The target is a bacterial DUF3791 domain-containing protein.

Target sequence: MKTTKPDYGLNEIEFAIFCIENIATSLNKDSVETYDILKTTGILDEYILPCYDVLHTQGKDYIINDIIELMKRKGVEERSDKV

Starting minibinder sequence: MSEKYSIEAEIAKNPKKGRYYFLVELYDEEGNPLFQFIMLAVKEKDGSFEFYMLGLNIPPEDEEEVKEVARRYFEEEIPDPEEAFEEYERRLKQ

Predicted starting complex, target first:
Amino acid sequence: MKTTKPDYGLNEIEFAIFCIENIATSLNKDSVETYDILKTTGILDEYILPCYDVLHTQGKDYIINDIIELMKRKGVEERSDKV
Amino acid sequence: MSEKYSIEAEIAKNPKKGRYYFLVELYDEEGNPLFQFIMLAVKEKDGSFEFYMLGLNIPPEDEEEVKEVARRYFEEEIPDPEEAFEEYERRLKQ
């Protein structure tokens, strides 16, 4: 049986949304696609949401670039569909 | 027909005009929490809304069912996400 672990409040969720929207804008990607990447790489569940207390105090540009760097590292090991 | 699940949506964030996010909780008939997700409502040029479910703890095997429950809930209870946000803002500001 899979357990459901996260039970986040509005503070964490608003921060996650902030990240999704700003990353999407910075990368010129769709917000839903950006969410999907963050979800499948584990960044949303393992970094953005759990580390909200620390991350939300950082400057906007710093946090967004930090997450983008993480996405690049994790995404390099995953090939995009070559259709 | 009565729902087997209870849904509660909270206003979360409006990062840009036309983009409205909600934090959504799904409960069983006994009030036990089941799933949590983010719903993004996007206002289209014709004034209609497109809805996107961004799951947080929804298992893959439950995603289709939860999407349908969420779709019906928003169509019936929050058909105008923009108005929902405007009313929320009014209550905060007085």
């Amino acid at each position: 049986m899979k357990t459901t672990k996260p039970d986040y409040g509005l503070n964490e969720i608003e921060f996650a949304i902030f990240c999704i929207e700003n990353i999407a804008t910075s990368l010129n990607k769709d917000s839903v696609e950006t969410y999907d990447i963050l979800k499948t790489t584990g960044i949303l569940d393992e970094y953005i949401l759990p580390c909200y207390d620390v991350l939300h105090t950082q400057g906007k540009d710093y946090i967004i670039n930090d997450i983008i760097e993480l996405m690049k590292r994790k995404g390099v090991e995953e090939r995009s569909d070559k259709v | 027909m009565s729902e087997k699940y209870s849904i509660e949506a909270e206003i979360a964030k409006n990062p840009k005009k036309g983009r409205y996010y909600f934090l959504v909780e799904l409960y069983d008939e006994e009030g036990n929490p089941l799933f949590q997700f983010i719903m993004l409502a996007v206002k289209e040029k014709d004034g209609s809304f497109e809805f996107y479910m961004l799951g947080l703890n929804i298992p893959p095997e439950d995603e289709e069912e939860v999407k349908e429950v969420a779709r019906r809930y928003f169509e019936e209870e929050i058909p105008d996400p923009e108005e929902a946000f405007e009313e929320y803002e009014r209550r905060l500001k007085q």

All structures and binding outcomes described here are computational predictions, and none has been measured experimentally.

## Candidate 1: Ile11→Ala and Arg19→Phe

Combining Ile11→Ala and Arg19→Phe in the binder is computed to be unfavorable, so the starting design remains the current lead. Position 11, on the first strand, only grazes target Leu10 with either residue. On the second strand, Arg19 forms a salt bridge with target Glu21 and a hydrogen bond with target Ser31, whereas phenylalanine merely rests against Ser31. Binder Lys16 picks up a salt bridge to Glu21, but the lost arginine interactions remain the likelier cause of the decline.

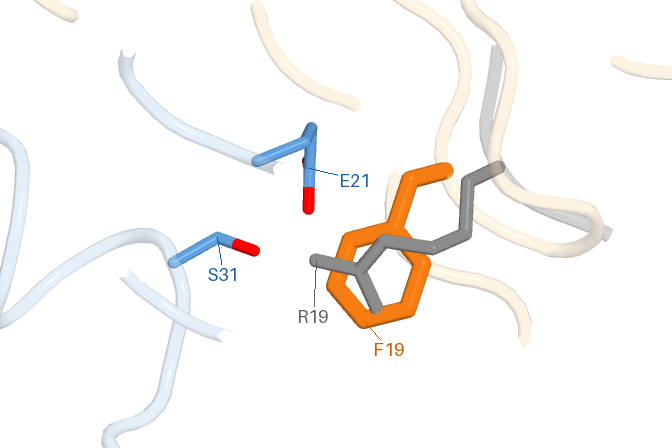
Arg19→Phe beside target Glu21 and Ser31, with the old side chain in gray, the new one in orange and target residues in blue. Each close-up shows one of several predicted models, with close polar atoms joined by dashes; the text counts only contacts that most of the models share.

## Candidate 2: Arg19→Lys

With Arg19→Lys alone, computed binding goes up, and this candidate becomes the current lead. Lysine preserves the salt bridge to target Glu21 and the hydrogen bond to target Ser31, and it also packs against the glutamate. Its slimmer, flexible side chain may settle closer to this polar patch while supplying the same charge.

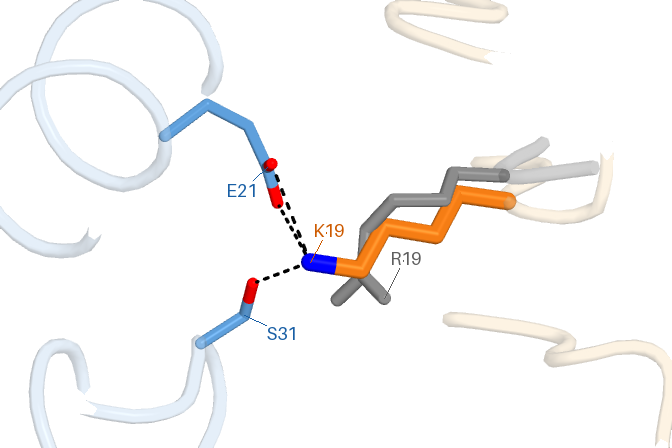
Arg19→Lys with target Glu21 and Ser31.

## Candidate 3: Ile38→Val and Leu54→Thr

The pair Ile38→Val and Leu54→Thr is computed to be strongly unfavorable. In the current lead, Ile38 on the third strand lies against target Ile13 and Ile17, and Leu54 on the fourth meets target Tyr35. Both replacements are smaller, and threonine is more polar, so hydrophobic contact plausibly suffers. The mutant cannot be placed reliably on the target, however, leaving its contacts unknown.

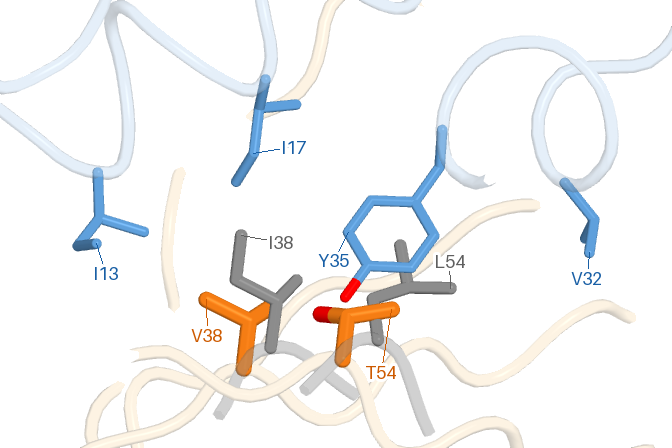
Ile38→Val and Leu54→Thr with target Ile13, Ile17, Val32 and Tyr35.

## Candidate 4: Lys13→Gln and Lys19→Ala

Introducing Lys13→Gln and Lys19→Ala sends computed binding sharply down. Binder Lys13, on the first strand, leans on target Ile17 and Phe18; glutamine instead contacts target Glu14, with a backbone hydrogen bond. Alanine at 19 hardly reaches target Glu21 and offers neither a salt bridge nor a hydrogen bond to target Ser31. Binder Lys16 again pairs with Glu21, apparently without making up for the combined losses.

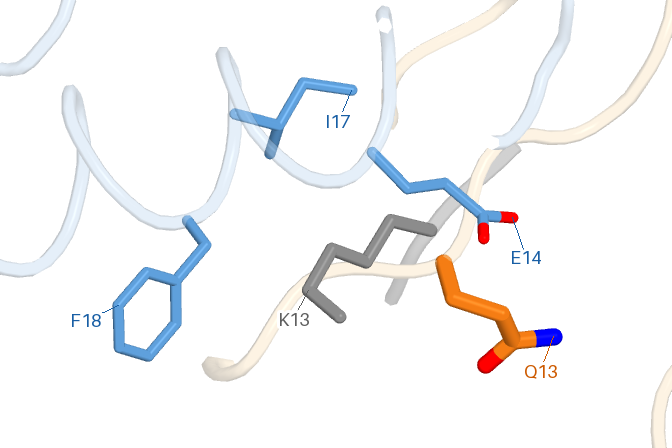
Lys13→Gln with target Glu14, Ile17 and Phe18.

## Candidate 5: Ile38→Val

On its own, Ile38→Val is computed to be highly unfavorable. Valine keeps the contact with target Ile13 but loses target Ile17, and binder Lys19 no longer nestles against target Glu21. Isoleucine's additional carbon seems necessary to span the two hydrophobic residues on the target helix. This mutation could therefore account for the result of candidate 3, although the effect of Leu54→Thr remains unresolved.

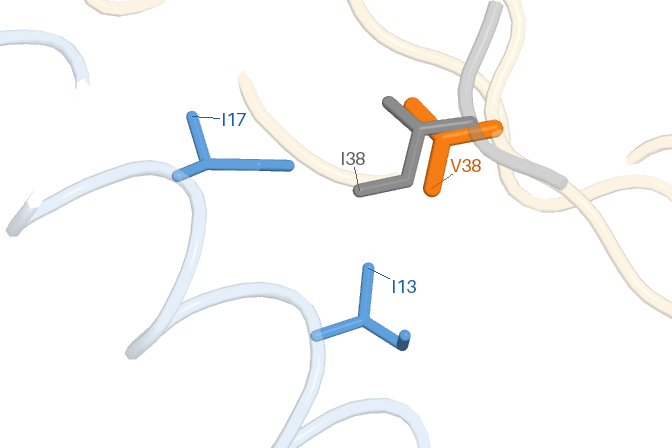
Ile38→Val with target Ile13 and Ile17.

## Candidate 6: Leu56→Phe

Computed binding goes down with Leu56→Phe. Leu56 sits in the loop after the binder's fourth strand and makes a backbone hydrogen bond to target Lys39. Phenylalanine reaches target Tyr8, Ile13 and Leu49, chemically suitable partners for an aromatic ring, but the hydrogen bond disappears. Accommodating the ring may pull the loop out of position.

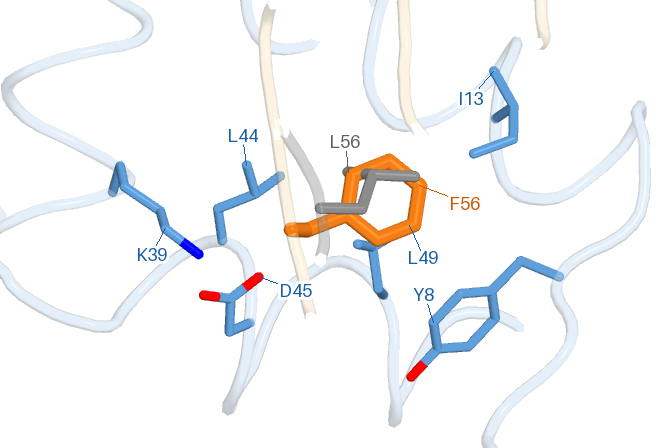
Leu56→Phe with target Tyr8, Ile13, Lys39, Leu44, Asp45 and Leu49.

## Candidate 7: Glu10→Met and Gln36→Lys

Together, Glu10→Met and Gln36→Lys produce a large drop in computed binding. Glu10, on the binder's first strand, rests against target Leu10, which methionine only brushes. On the third strand, Gln36 both lies against target Tyr8 and hydrogen-bonds to its backbone. Lysine keeps that bond and adds a salt bridge to target Asp7, but gives up the packing. Binder Lys19 also loosens against target Glu21. Lost packing may outweigh the new charge pair, though neither mutation can be singled out.

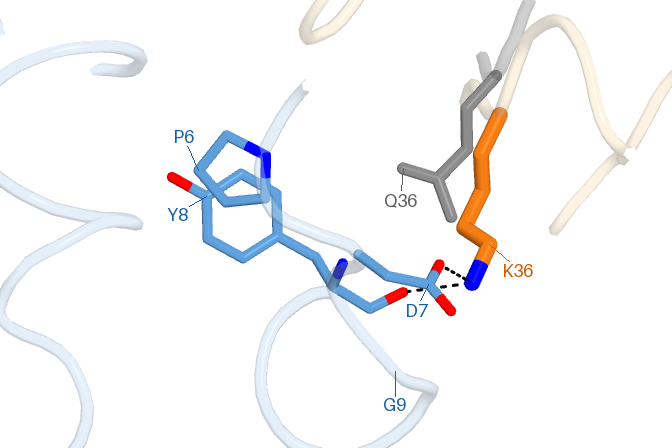
Gln36→Lys with target Pro6, Asp7, Tyr8 and Gly9.

## Candidate 8: Lys19→Phe

The single mutation Lys19→Phe is computed to be very unfavorable. As in candidate 1, the ring touches target Ser31 but can form neither of the polar interactions of the residue it replaces. Binder Lys16 takes over bonding to target Glu21 and Ser31, while binder Lys13 loses target Ile17. A neighboring lysine thus appears to be a poor substitute for a charge at position 19 itself.

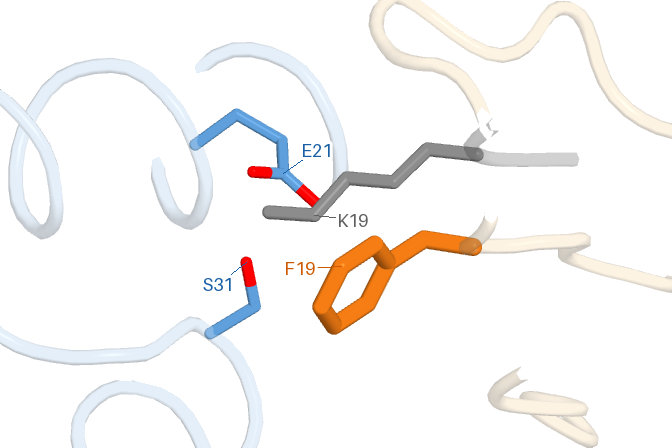
Lys19→Phe with target Glu21 and Ser31.

## Candidate 9: Leu56→Tyr

With Leu56→Tyr, computed binding falls steeply. The backbone hydrogen bond to target Lys39 is lost, and tyrosine makes only glancing contact with target Tyr35 and Lys39. Binder Lys19 also stops packing against target Glu21. Tyrosine gains none of phenylalanine's hydrophobic contacts, perhaps because its hydroxyl is hard to accommodate there, which may explain the larger penalty.

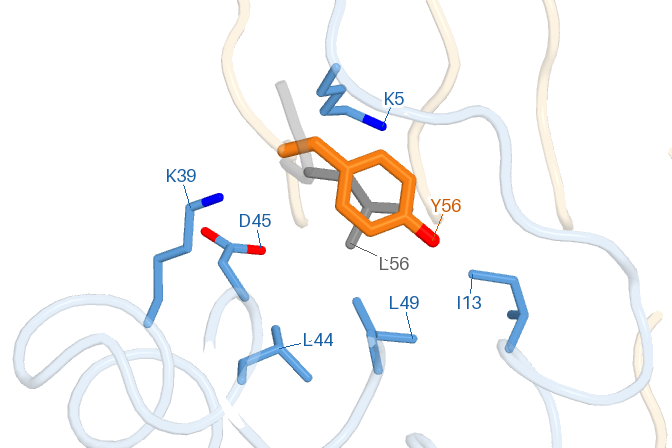
Leu56→Tyr with target Lys5, Ile13, Lys39, Leu44, Asp45 and Leu49.

## Candidate 10: Leu56→Asp

Leu56→Asp is computed to be unfavorable. Aspartate exchanges the backbone hydrogen bond for a salt bridge and side-chain contact with target Lys39, but also brings its negative charge near target Asp45. Binder Leu54 gains contact with target Val32 and a backbone hydrogen bond to target Tyr35. Repulsion and the lost bond at position 56 plausibly outweigh these additions.

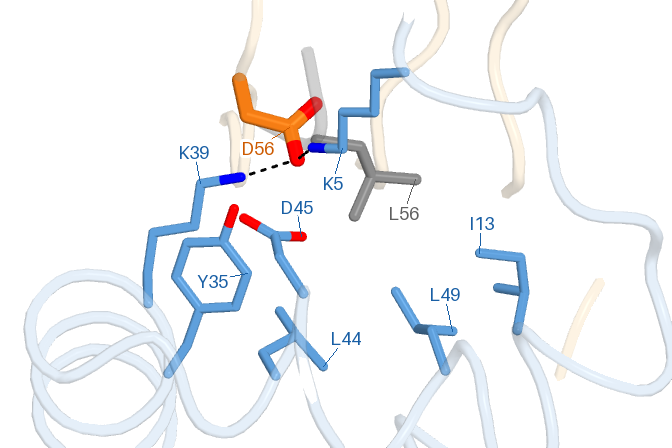
Leu56→Asp with target Lys5, Ile13, Tyr35, Lys39, Leu44, Asp45 and Leu49.

## Candidate 11: Leu56→Met

Under Leu56→Met, computed binding declines. Methionine reaches target Ile13, but the backbone hydrogen bond to target Lys39 is again absent. Farther away, binder Lys13 moves from target Ile17 to Glu14, binder Asn14 meets Ile17, and binder Lys19 loses its packing with target Glu21. The same backbone bond is lost with every replacement tried at 56, suggesting that leucine helps hold the loop in a suitable conformation.

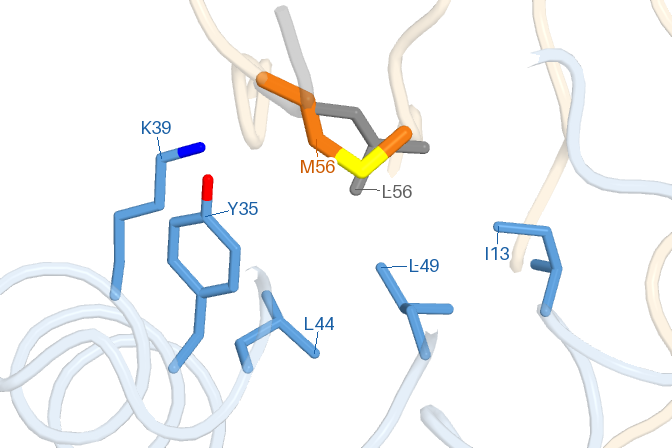
Leu56→Met with target Ile13, Tyr35, Lys39, Leu44 and Leu49.

## Candidate 12: Ala12→His and Lys19→His

The combination of Ala12→His and Lys19→His is computed to be markedly unfavorable. Ala12, on the binder's first strand, only skims the target, whereas histidine hydrogen-bonds to target Glu14 and presses against it and Ile17. At 19, the shorter, mostly neutral histidine scarcely reaches target Glu21 and Ser31. The binder also shifts, separating its Leu23 from target Ile13 and its Gln36 from target Tyr8. The local gain at 12 thus comes with losses across the interface.

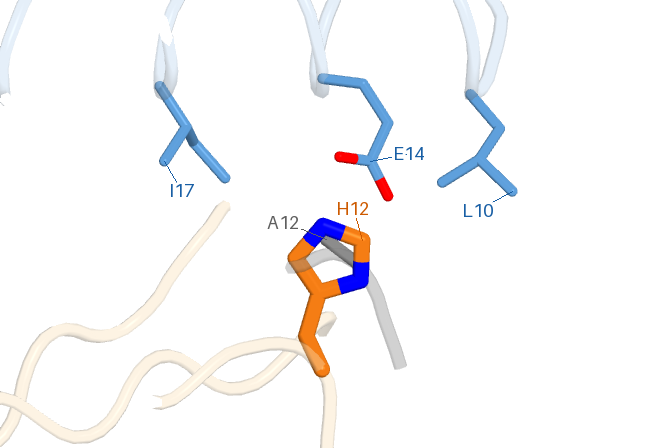
Ala12→His with target Leu10, Glu14 and Ile17.

## Candidate 13: Lys13→Tyr and Leu23→Ile

When Lys13→Tyr and Leu23→Ile are made together, computed binding goes up, and both join Lys19 in a new current lead. Tyrosine at 13 keeps the contact with target Ile17 and trades target Phe18 for Glu21. On the second strand, isoleucine at 23 retains leucine's partners, target Leu10 and Ile13, and adds target Glu14 and Ile17.

The binder shifts as well: its Tyr21 gains a hydrogen bond to target Ser31, and its Leu56 now nestles against target Tyr8 and Ile13. A broad ring and a β-branched side chain both suit a strand and may fit the target helix more closely, but their individual contributions cannot be separated.

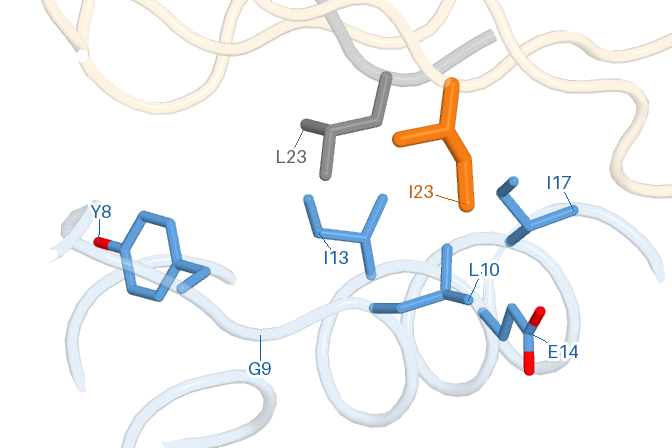
Leu23→Ile with target Tyr8, Gly9, Leu10, Ile13, Glu14 and Ile17.

## Candidate 14: Gly55→Asp

Gly55→Asp is computed to be strongly unfavorable. Gly55, on the binder's fourth strand, makes a backbone hydrogen bond to target Tyr35; aspartate preserves it and bonds to that tyrosine through its side chain too. Elsewhere, hydrogen bonds are lost from binder Tyr21 to target Ser31, and from binder Gln36 and Asn57 to target Asp7. Making room for the side chain may disturb how the whole sheet sits on the target.

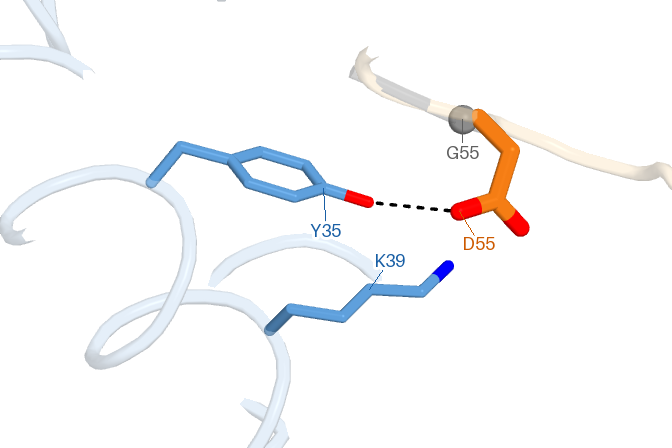
Gly55→Asp with target Tyr35 and Lys39.

## Candidate 15: Lys19→Met

Computed binding decreases with Lys19→Met. Methionine resembles lysine in length and flexibility but lacks its charged amino group, and it only grazes target Glu21 and Ser31. The hydrogen bonds from binder Tyr21 to Ser31 and from binder Asn57 to target Asp7 also vanish. Together with the other variants at 19, this suggests that the site needs positive charge as well as reach.

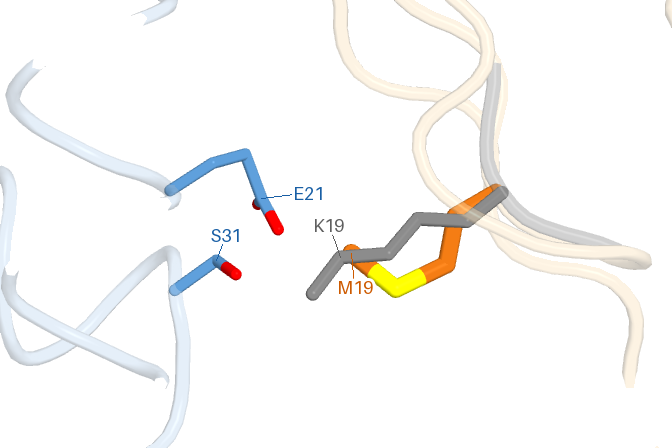
Lys19→Met with target Glu21 and Ser31.

## Candidate 16: Gln36→Pro and Gly55→Asp

Pairing Gln36→Pro with Gly55→Asp lowers computed binding substantially. Proline touches target Ile13 but cannot reproduce glutamine's hydrogen bonds to the backbone of target Asp7 and Tyr8. Asp55 bonds to target Tyr35 as in candidate 14. Binder Tyr21, Pro33 and Leu56 lose interactions with target Ser31, Pro6 and Tyr8, respectively. Proline generally fits strands poorly, but because Gly55→Asp is very unfavorable in the predictions by itself, proline's share is uncertain.

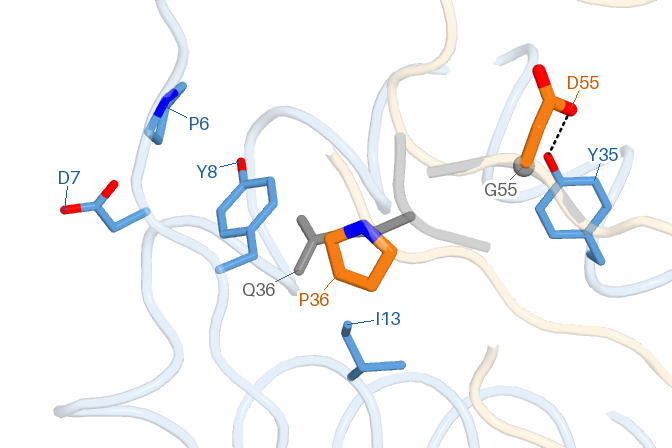
Gln36→Pro and Gly55→Asp with target Pro6, Asp7, Tyr8, Ile13 and Tyr35.

## Candidate 17: Ile23→Leu and Glu25→Asp

Applying Ile23→Leu and Glu25→Asp is computed to be unfavorable. The restored leucine keeps target Leu10 and Ile13 but relinquishes Glu14 and Ile17. Position 25, on the same binder strand, stays peripheral, brushing target Lys5 instead of Pro6. Binder Tyr13 loses contact with target Glu21, and binder Tyr21 and Gln36 lose hydrogen bonds to target Ser31 and Asp7, respectively. The pattern supports a role for isoleucine at 23, although the accompanying mutation prevents a firm assignment.

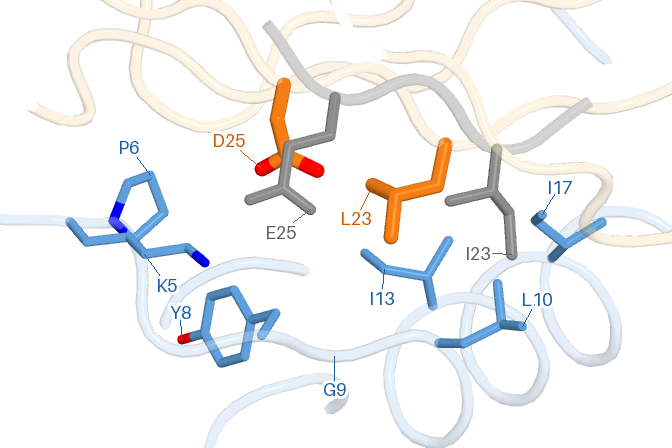
Ile23→Leu and Glu25→Asp with target Lys5, Pro6, Tyr8, Gly9, Leu10, Ile13 and Ile17.

## The resulting design

Candidate 13 is the best design overall, carrying Lys13→Tyr, Arg19→Lys and Leu23→Ile. Its computed binding exceeds that of the starting design, and its interface is predicted with confidence.

Final minibinder sequence: MSEKYSIEAEIAYNPKKGKYYFIVELYDEEGNPLFQFIMLAVKEKDGSFEFYMLGLNIPPEDEEEVKEVARRYFEEEIPDPEEAFEEYERRLKQ

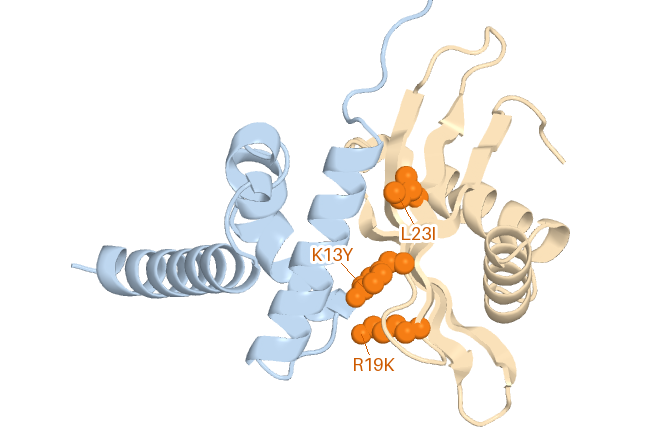
The final complex, with the target in pale blue, the binder in pale orange and the side chains that differ from the start as orange spheres.

## What the predictions favor

The predictions favor close hydrophobic coverage of the target helix bearing Leu10, Ile13 and Ile17. Binder Ile23 and Ile38 provide it, alongside Tyr13 and Tyr21. Position 38 prefers the full reach of isoleucine, while the support for Tyr13 and Ile23 comes from their introduction as a pair.

Beside this patch, target Glu21 and Ser31 call for a long, positively charged side chain at binder position 19, with lysine preferred to arginine. Aromatic, small and neutral replacements all appear in designs with weaker computed binding, even when a nearby lysine supplies the salt bridge.

Toward the target's N-terminal loop, the favored design keeps binder Gln36 hydrogen-bonded to the backbone of target Asp7 and Tyr8, supported by binder Pro33 and Asn57. Binder Tyr52 and Leu54 cover target Val32 and Tyr35. Next to them, the predictions favor glycine at 55 and leucine at 56, whose backbones bond to target Tyr35 and Lys39. Aspartate at either position is best avoided, as are aromatic residues and methionine at 56. Throughout, a new salt bridge or hydrogen bond brings no computed gain when it comes at the expense of these established contacts.